# Designing a minibinder for a bacterial Hfq-related protein

The target is an Hfq-related domain-containing protein from bacteria.

Target sequence: MITSQQGGKSARAPEQTFEEARYLKQLIESATPVRVKMADGEEVAGVIEYYDQSFIRLTRKGEPNLFIFKHDIKYLQEDK

Starting binder: SYRIRRVLFNFEGRMYVVDLAEAEDGSELTFTITNEKGIAVVSVIVDGEEIEVFRAKIPKSDYEKLAKLLNEILREIGINAEVVVKQ

Structure prediction before any mutation:
């Protein structure tokens, strides 16, 4: 069913589903470590600091923070 | 008993929150995917090729897209199973 019926023909997918936003906020509030698999196969790990429609800000221990565009993410899961 | 994972998965430019429950005896995989139109719950029988949608209000014409999404998730996370739309 996931066809774009809302708000016309945006090249940017609607990224603010209630469930996505709720989950991202939960991860931020709990400071849950995550692993992010990039579309190019690279994997990075850290804690999500904040996000918007286009990207996620990932903090790393003792290293510079990363901006990760959501378009470049293949998937994200909790780092266990 | 089940092994539970939650993944934020990018499929065709859209982010899905996907819960995956694996039965420890290998008999079943269950996906729960939530979007603004409802919850799709899909059970996949290991050694089987059926897709079952219990609580989704989606047109049958979207079952092929759902199967493609689920198979991409299975491939990326390394689960040896395949979802097939049953006619």
């Amino acid at each position: 069913m996931i066809t774009s019926q809302q708000g016309g023909k945006s090249a940017r997918a609607p990224e603010q589903t209630f469930e996505e936003a709720r989950y991202l906020k939960q991860l931020i509030e709990s400071a849950t470590p995550v692993r992010v698999k990039m579309a190019d196969g690279e994997e990075v790990a850290g804690v999500i600091e904040y996000y918007d429609q286009s990207f996620i800000r990932l903090t790393r221990k003792g290293e510079p923070n990363l901006f990760i565009f959501k378009h470049d993410i293949k998937y994200l899961q909790e780092d266990k | 008993s089940y092994r539970i994972r939650r993944v934020l998965f990018n499929f065709e430019g859209r982010m899905y929150v996907v819960d995956l429950a694996e039965a420890e005896d290998g008999s079943e995989l269950t996906f729960t995917i939530t979007n603004e139109k409802g919850i799709a719950v899909v059970s996949v029988i290991v050694d089987g090729e059926e897709i079952e949608v219990f609580r989704a209000k989606i047109p049958k014409s979207d079952y092929e897209k759902l199967a493609k999404l689920l198979n991409e998730i299975l491939r990326e996370i390394g689960i040896n199973a395949e979802v097939v739309v049953k006619q």

All structures and outcomes here are computed, with binding judged from predicted interfaces rather than measured.

## Around the target's Lys74 and Tyr75

What does Glu72→Lys do, at a binder helix position that packs against the target's Lys74 and forms a salt bridge with it? The mutant is predicted to bind worse than the starting design. Lys72 finds no stable partner, and although the binder's Glu76 takes over the salt bridge, Phe9 loses touch with Lys74. A positive side chain probably cannot settle beside the target's lysine.

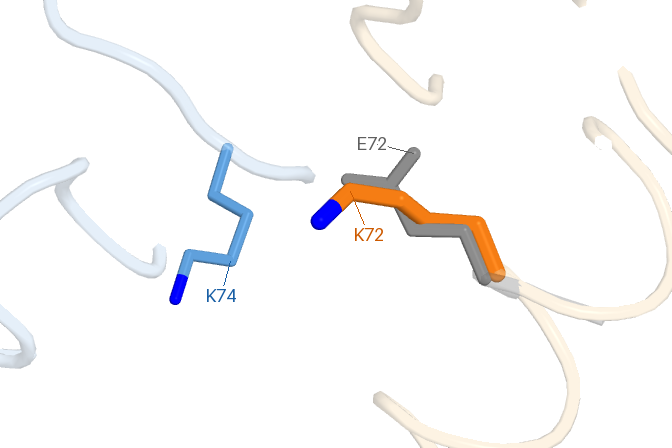
Glu72→Lys near the target's Lys74, with the old side chain in gray, the new one in orange and target residues in blue. Throughout, dashed lines are the polar contacts of just the one model drawn; some don't hold up in repeat predictions, and the text doesn't count them.

In the binder's first strand, Val7 rests against the target's Tyr75. How does Val7→Thr compare? It ranks far lower, and the complex can no longer be modelled with confidence. Threonine has nearly valine's shape but swaps a methyl for a hydroxyl, which suggests that this position needs to be nonpolar.

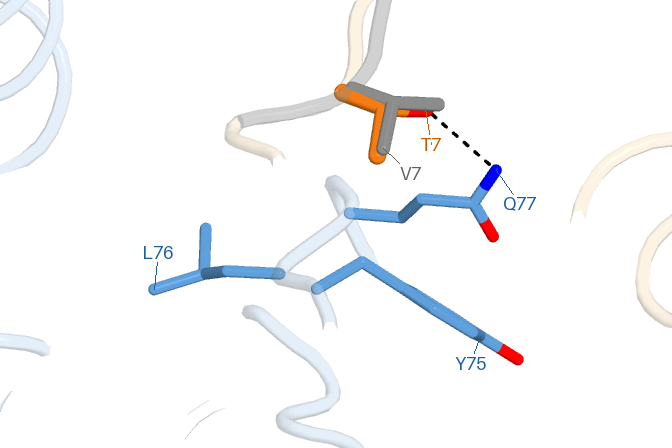
Val7→Thr beside the target's Tyr75, Leu76 and Gln77.

## Binder positions outside the contact surface

Does Ser61→Lys matter, when this helix serine makes no lasting contact with the target? The mutant is predicted to bind better and becomes the incumbent. Lys61 makes no lasting contact either, but the binder shifts. Its Gly13 forms a backbone hydrogen bond with the target's Glu15, Met15 meets Pro14, and Leu69 reaches Lys74. Meanwhile, the binder's Val7 leaves Tyr75, and Phe9 and Asn10 stop packing on Lys74. The benefit seems indirect, perhaps because lysine suits a helix better than serine does.

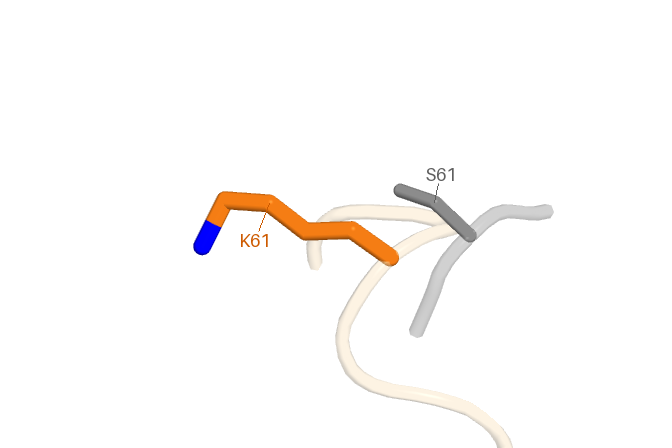
Ser61→Lys, with the old binder laid onto the new pose and no target residue close enough to draw.

And Ala23→Lys, at a second-strand position that also has no regular partner on the target? This mutant scores far below the incumbent. The lysine stays out of contact. The binder's Val7, Phe9 and Asn10 regain their earlier packing, while helix residues Leu69, Glu72 and Ile73 lose packing on the target's Lys74 or Tyr75. The helix may sit less well, though the contacts do not show why.

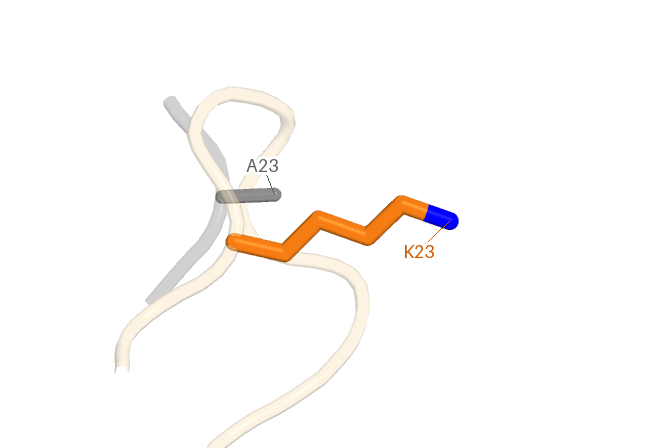
Ala23→Lys, with the old binder laid onto the new pose and no target residue within drawing range.

## The binder's helix and third strand

The binder's Glu76 forms a salt bridge with the target's Arg35 and packs on Tyr75, but lies near the like-charged Glu43. What comes of Glu76→Gln? Predicted binding is far worse. Gln76 packs on the target's Lys74 and Tyr75, while the binder's Leu69 and Glu72 lose their packing there. Glutamine removes the repulsion but also the salt bridge, and apparently offers too little in exchange.

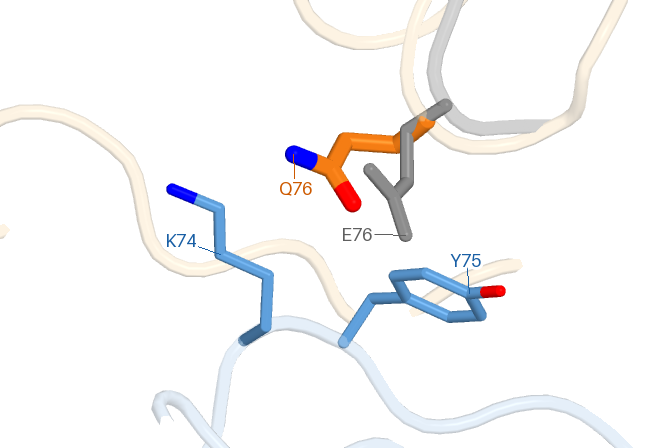
Glu76→Gln by the target's Lys74 and Tyr75, with the old binder laid onto the new pose.

How does Glu72→Leu fare, given that the incumbent's glutamate pairs with the target's Lys74 and packs on both Lys74 and Tyr75? It ranks far lower. The binder moves, Leu72 holds no contact, and the neighboring Leu69 and Ile73 come away from the same target residues. Glu76 again picks up the salt bridge. With both lysine and leucine falling short, position 72 likely needs its negative charge.

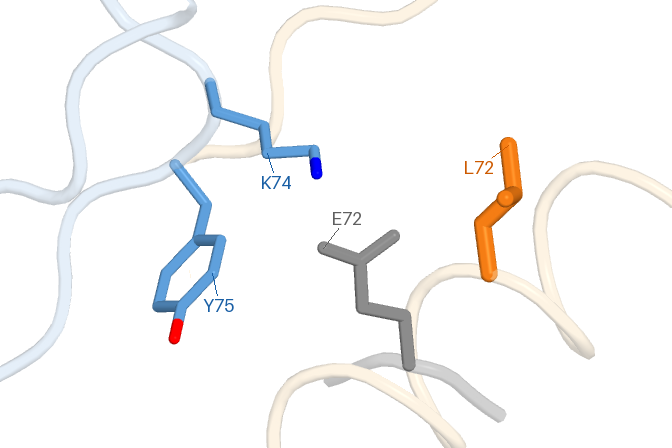
Glu72→Leu next to the target's Lys74 and Tyr75.

In the third strand, the binder's Glu36 sits near another acid, the target's Glu15. What is the effect of Glu36→Met? The mutant scores below the incumbent. In a shifted pose, Met36 packs on the target's Glu20 and the binder's Arg6 reaches Phe18. However, the binder's Gly13 and Arg14 lose their hydrogen bond and salt bridge to Glu15, and Met15 leaves Pro14. The new packing may not repay those losses.

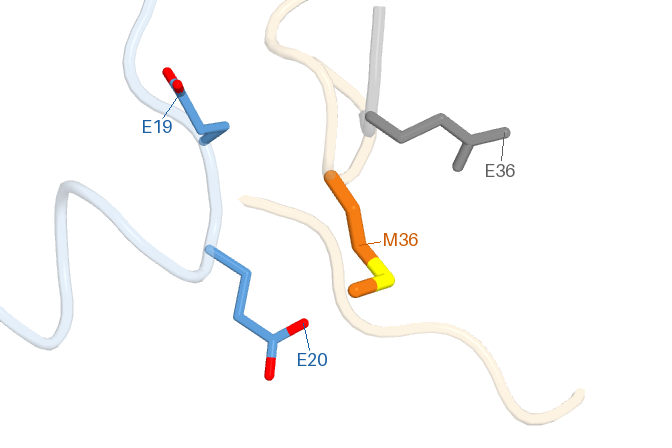
Glu36→Met near the target's Glu19 and Glu20, with the old binder laid onto the new pose.

## The strand pairing and its surroundings

The binder's Asn10 hydrogen-bonds to the backbone of the target's Ile73 and pairs backbone to backbone with Lys74, while Glu76 contacts Arg35 and Tyr75. What happens with Asn10→Ile/Glu76→Tyr? The pair ranks far lower and yields no reliable model of the complex. Isoleucine cannot make asparagine's side-chain hydrogen bond, a plausible cause, but this mutant cannot separate the two mutations.

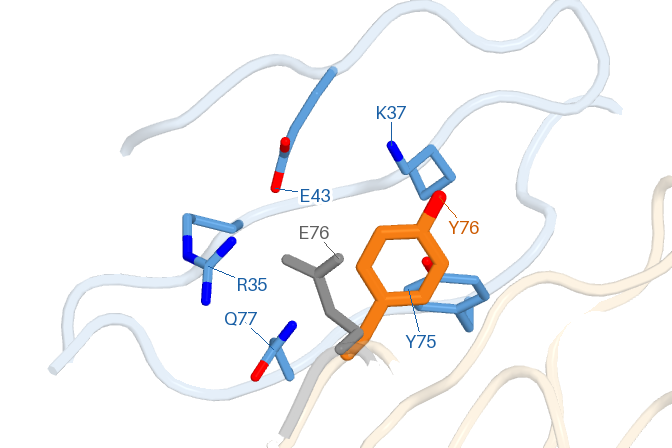
Glu76→Tyr from the double mutant, laid onto the incumbent's pose near the target's Arg35, Lys37, Glu43, Tyr75 and Gln77.

What about Met15→Pro, replacing a second-strand residue that lies against the target's Pro14 and Glu20? Predicted binding is far worse, with the binder's placement left uncertain. Proline lacks both methionine's reach and a backbone NH, so it may disrupt the strand as well as the packing.

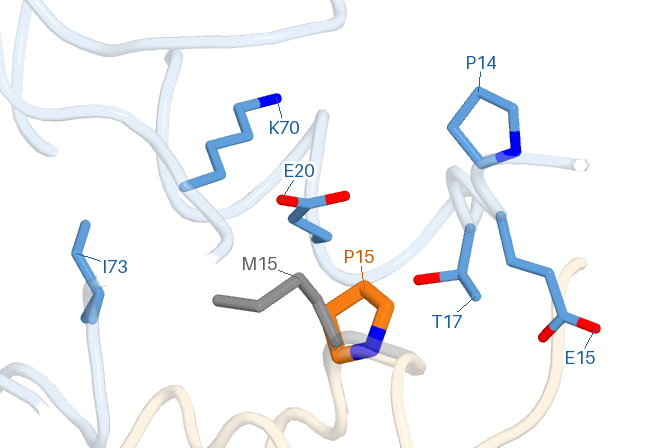
Met15→Pro among the target's Pro14, Glu15, Thr17, Glu20, Lys70 and Ile73.

Taken alone, what does Asn10→Phe do at the position that hydrogen-bonds to the target's Ile73 and Lys74? It scores far below the incumbent. The binder adopts a different pose, in which Phe10 keeps the backbone pairing with Lys74 and packs on the target's Lys70 and His71, but the bond to Ile73 is gone. Together with the isoleucine mutant, this points to a need for a small polar side chain that can bond to the target's backbone.

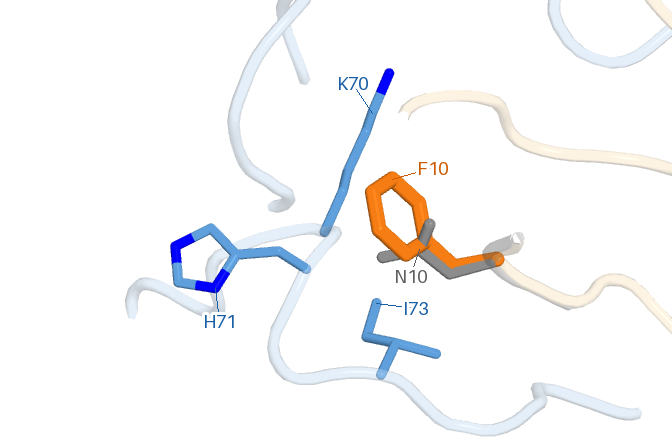
Asn10→Phe by the target's Lys70, His71 and Ile73, with the old binder laid onto the new pose.

Next door, the binder's Phe9 packs on the target's Tyr75. Where does Phe9→Lys rank? It comes out far lower, without a dependable pose. Lysine gives up the aromatic surface and brings a positive charge near the target's Lys74, and either could be costly.

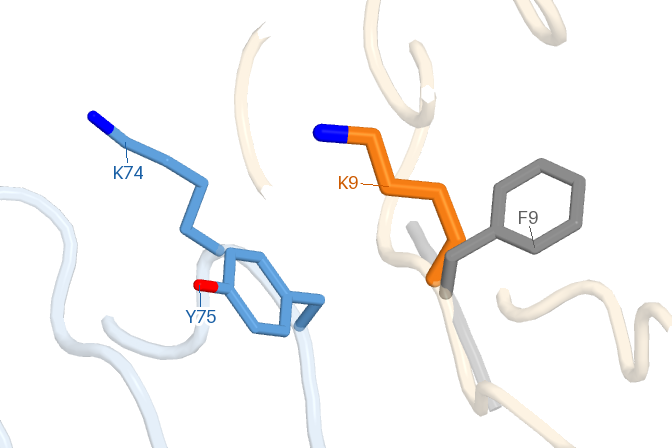
Phe9→Lys beside the target's Lys74 and Tyr75.

How does Phe9→Asn/Met15→His compare, changing the residue on the target's Tyr75 along with the one on Pro14 and Glu20? The mutant is predicted to bind far worse, and no trustworthy arrangement emerges. Both positions become more polar, so lost hydrophobic packing is a likely reason, though neither mutation can be singled out.

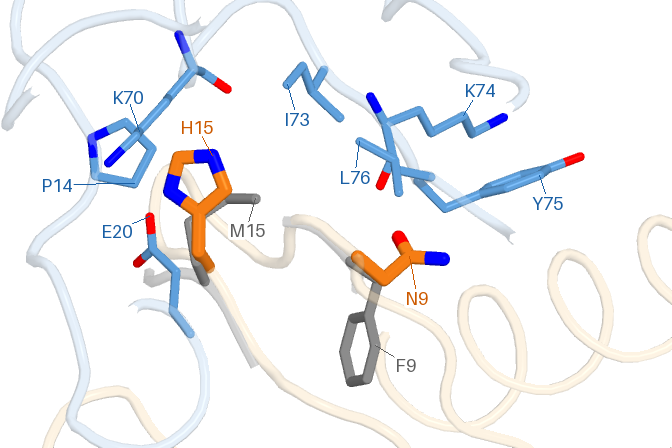
Phe9→Asn/Met15→His laid onto the incumbent's pose, near the target's Pro14, Glu20, Lys70 and Ile73 to Leu76.

## Near the target's Glu15 and Glu43

The binder's Glu36 lies near the target's Glu15, and its Glu76 lies near Glu43 while contacting Arg35 and Tyr75. What follows from Glu36→Tyr/Glu76→Tyr? This mutant scores far above the incumbent and replaces it. Tyr76 hydrogen-bonds to the target's Glu43 and packs on Glu43 and Tyr75, whereas Tyr36 has no consistent contact.

The pose shifts, giving up the binder's bonds to the target's Glu15 and Met15's packing on Pro14. In return, the binder's Asn10 packs on Lys74, Met15 on Ile73 and Tyr16 on Gln16. Removing the like-charge pairings and adding a ring that can donate a hydrogen bond may explain the gain, but the credit belongs to the pair. The result also suggests that Ile10 was the liability in the earlier mutant carrying Tyr76.

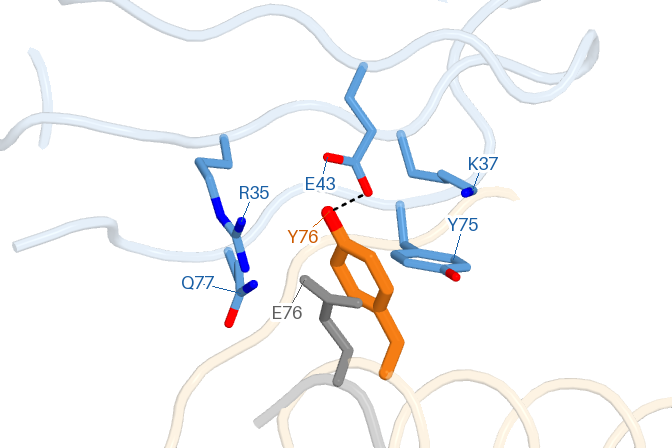
Glu76→Tyr among the target's Arg35, Lys37, Glu43, Tyr75 and Gln77.

## The target's N-terminal loop and helix

The binder's Met15 now packs on the target's Glu20 and Ile73. In the fifth strand, Glu52 hydrogen-bonds to the backbone of the target's Ala11 and Ala13 and packs on Arg12 and Ala13. What does Met15→Gln/Glu52→Arg bring? It ranks far lower, and the binder cannot be placed with any certainty. Glutamine may weaken the packing, and arginine may be repelled by the target's Arg12; their shares are unknown.

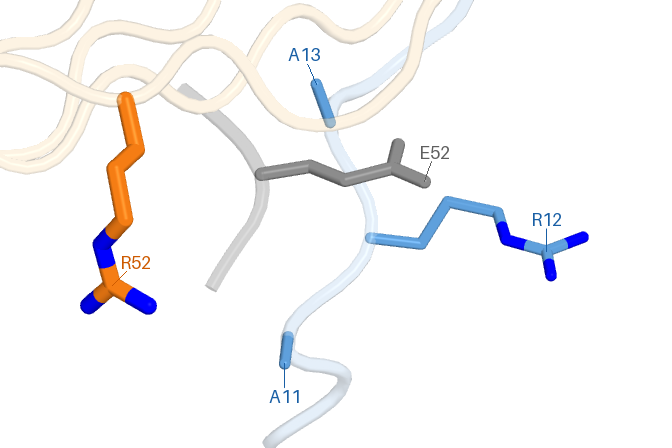
Glu52→Arg from the double mutant, laid onto the incumbent's pose by the target's Ala11, Arg12 and Ala13.

The binder's Leu8 packs on the target's Glu20, Tyr23, Leu24 and Leu76, while Arg55 lies against Ala13 and the like-charged Arg12. How does Leu8→Ile/Arg55→Thr score? It falls far below the incumbent. Ile8 keeps its backbone pairing with Leu76 but no longer reaches Glu20, and Thr55 trades the old contacts for a backbone hydrogen bond to the target's Gln16. The binder's Val17 moves from Tyr23 to Glu20, and Glu52 lets go of Ala11 and Arg12. Altered branching at position 8, a looser hold on the loop, or both could be responsible.

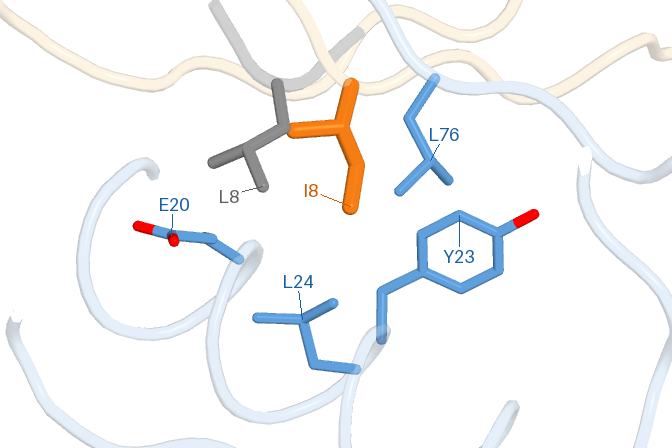
Leu8→Ile against the target's Glu20, Tyr23, Leu24 and Leu76.

What does Arg55→Lys change at that same contact with the target's Arg12 and Ala13? The mutant ranks about level with the incumbent, which stays. Lys55 packs on Ala13 and hydrogen-bonds to its backbone, no longer sitting against Arg12. Either long, basic side chain appears to serve.

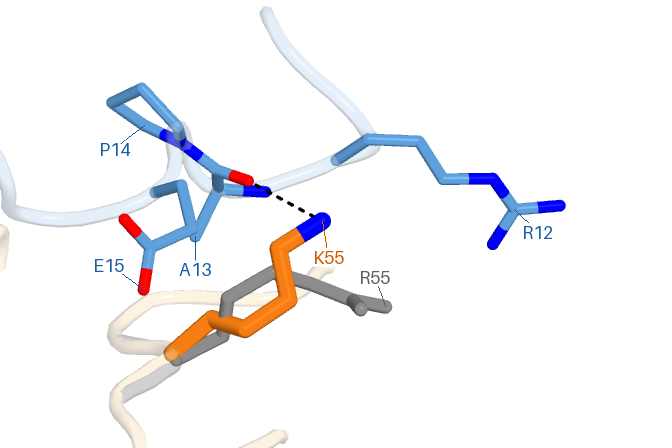
Arg55→Lys near the target's Arg12, Ala13, Pro14 and Glu15.

The binder's Val17 packs on the target's helix at Glu19 and Tyr23 and makes a backbone hydrogen bond to Gln16. What is the result of Val17→Ala? Predicted binding is worse. The hydrogen bond survives but the packing does not, and the binder's Leu8 and Asn10 lose packing on Glu20 and Lys74, although Met15 gains Lys70. Alanine is probably too small to fill the space.

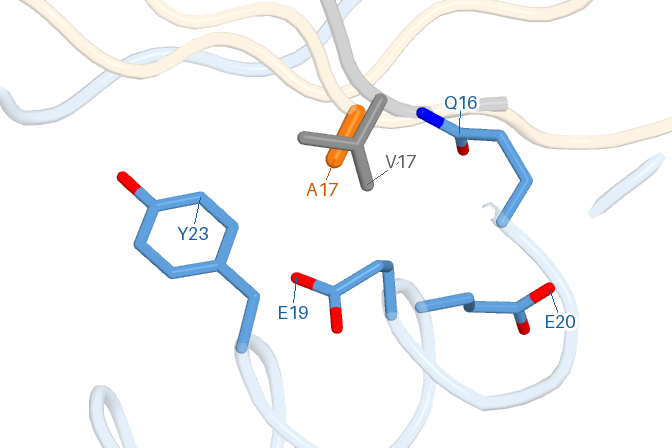
Val17→Ala facing the target's Gln16, Glu19, Glu20 and Tyr23.

Beside it, the binder's Tyr16 leans on the target's Gln16. How does Tyr16→Leu rank? It is essentially tied, and the incumbent is kept. Leu16 packs on Gln16 too, though the binder's Asn10 loses a hydrogen bond to the backbone of the target's Lys70. This contact does not seem to require a ring.

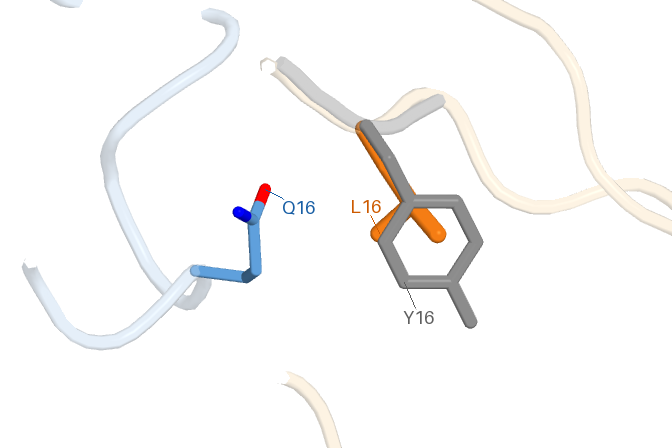
Tyr16→Leu against the target's Gln16.

## The whole interface

The best design carries Glu36→Tyr/Ser61→Lys/Glu76→Tyr. It has a confidently modelled interface and is predicted to bind far better than the starting design.

Final binder: SYRIRRVLFNFEGRMYVVDLAEAEDGSELTFTITNYKGIAVVSVIVDGEEIEVFRAKIPKKDYEKLAKLLNEILRYIGINAEVVVKQ

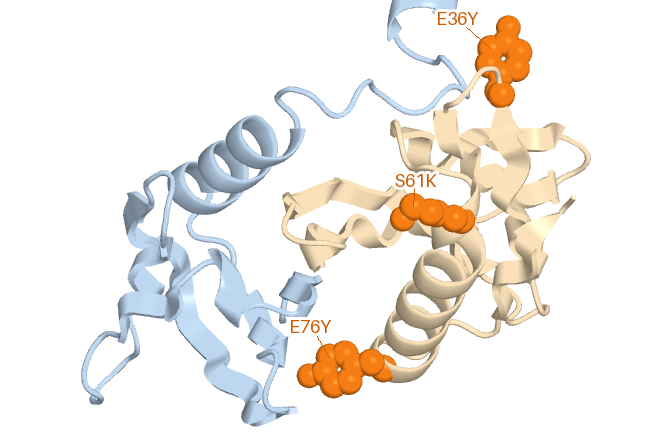
The final complex, with the target in pale blue, the binder in pale orange and the side chains that differ from the start as orange spheres.

The predictions favor a binder strand paired with the target's Lys74 and Leu76. Along it, they favor Leu8 against Tyr23, Leu24 and Leu76, aromatic Phe9 on Tyr75, and Asn10 bonding to the backbone of Lys70 and Ile73. On the next strand, Met15 and Val17 supply nonpolar bulk against the target's helix and Ile73.

On the binder's helix, they favor an acid at position 72 for the target's Lys74, and Tyr76 facing Glu43 and Tyr75, a gain seen only together with Tyr36. Glu52 holds the target's N-terminal loop in the model, while position 55 accepts Arg or Lys and position 16 accepts Tyr or Leu.

They weigh against polar residues at binder positions 7 and 9, hydrophobic ones at 10, proline at 15, a smaller side chain at 17 and loss of the charge at 72. Positions away from the target also need care, since lysine helps at 61 but is strongly disfavored at 23.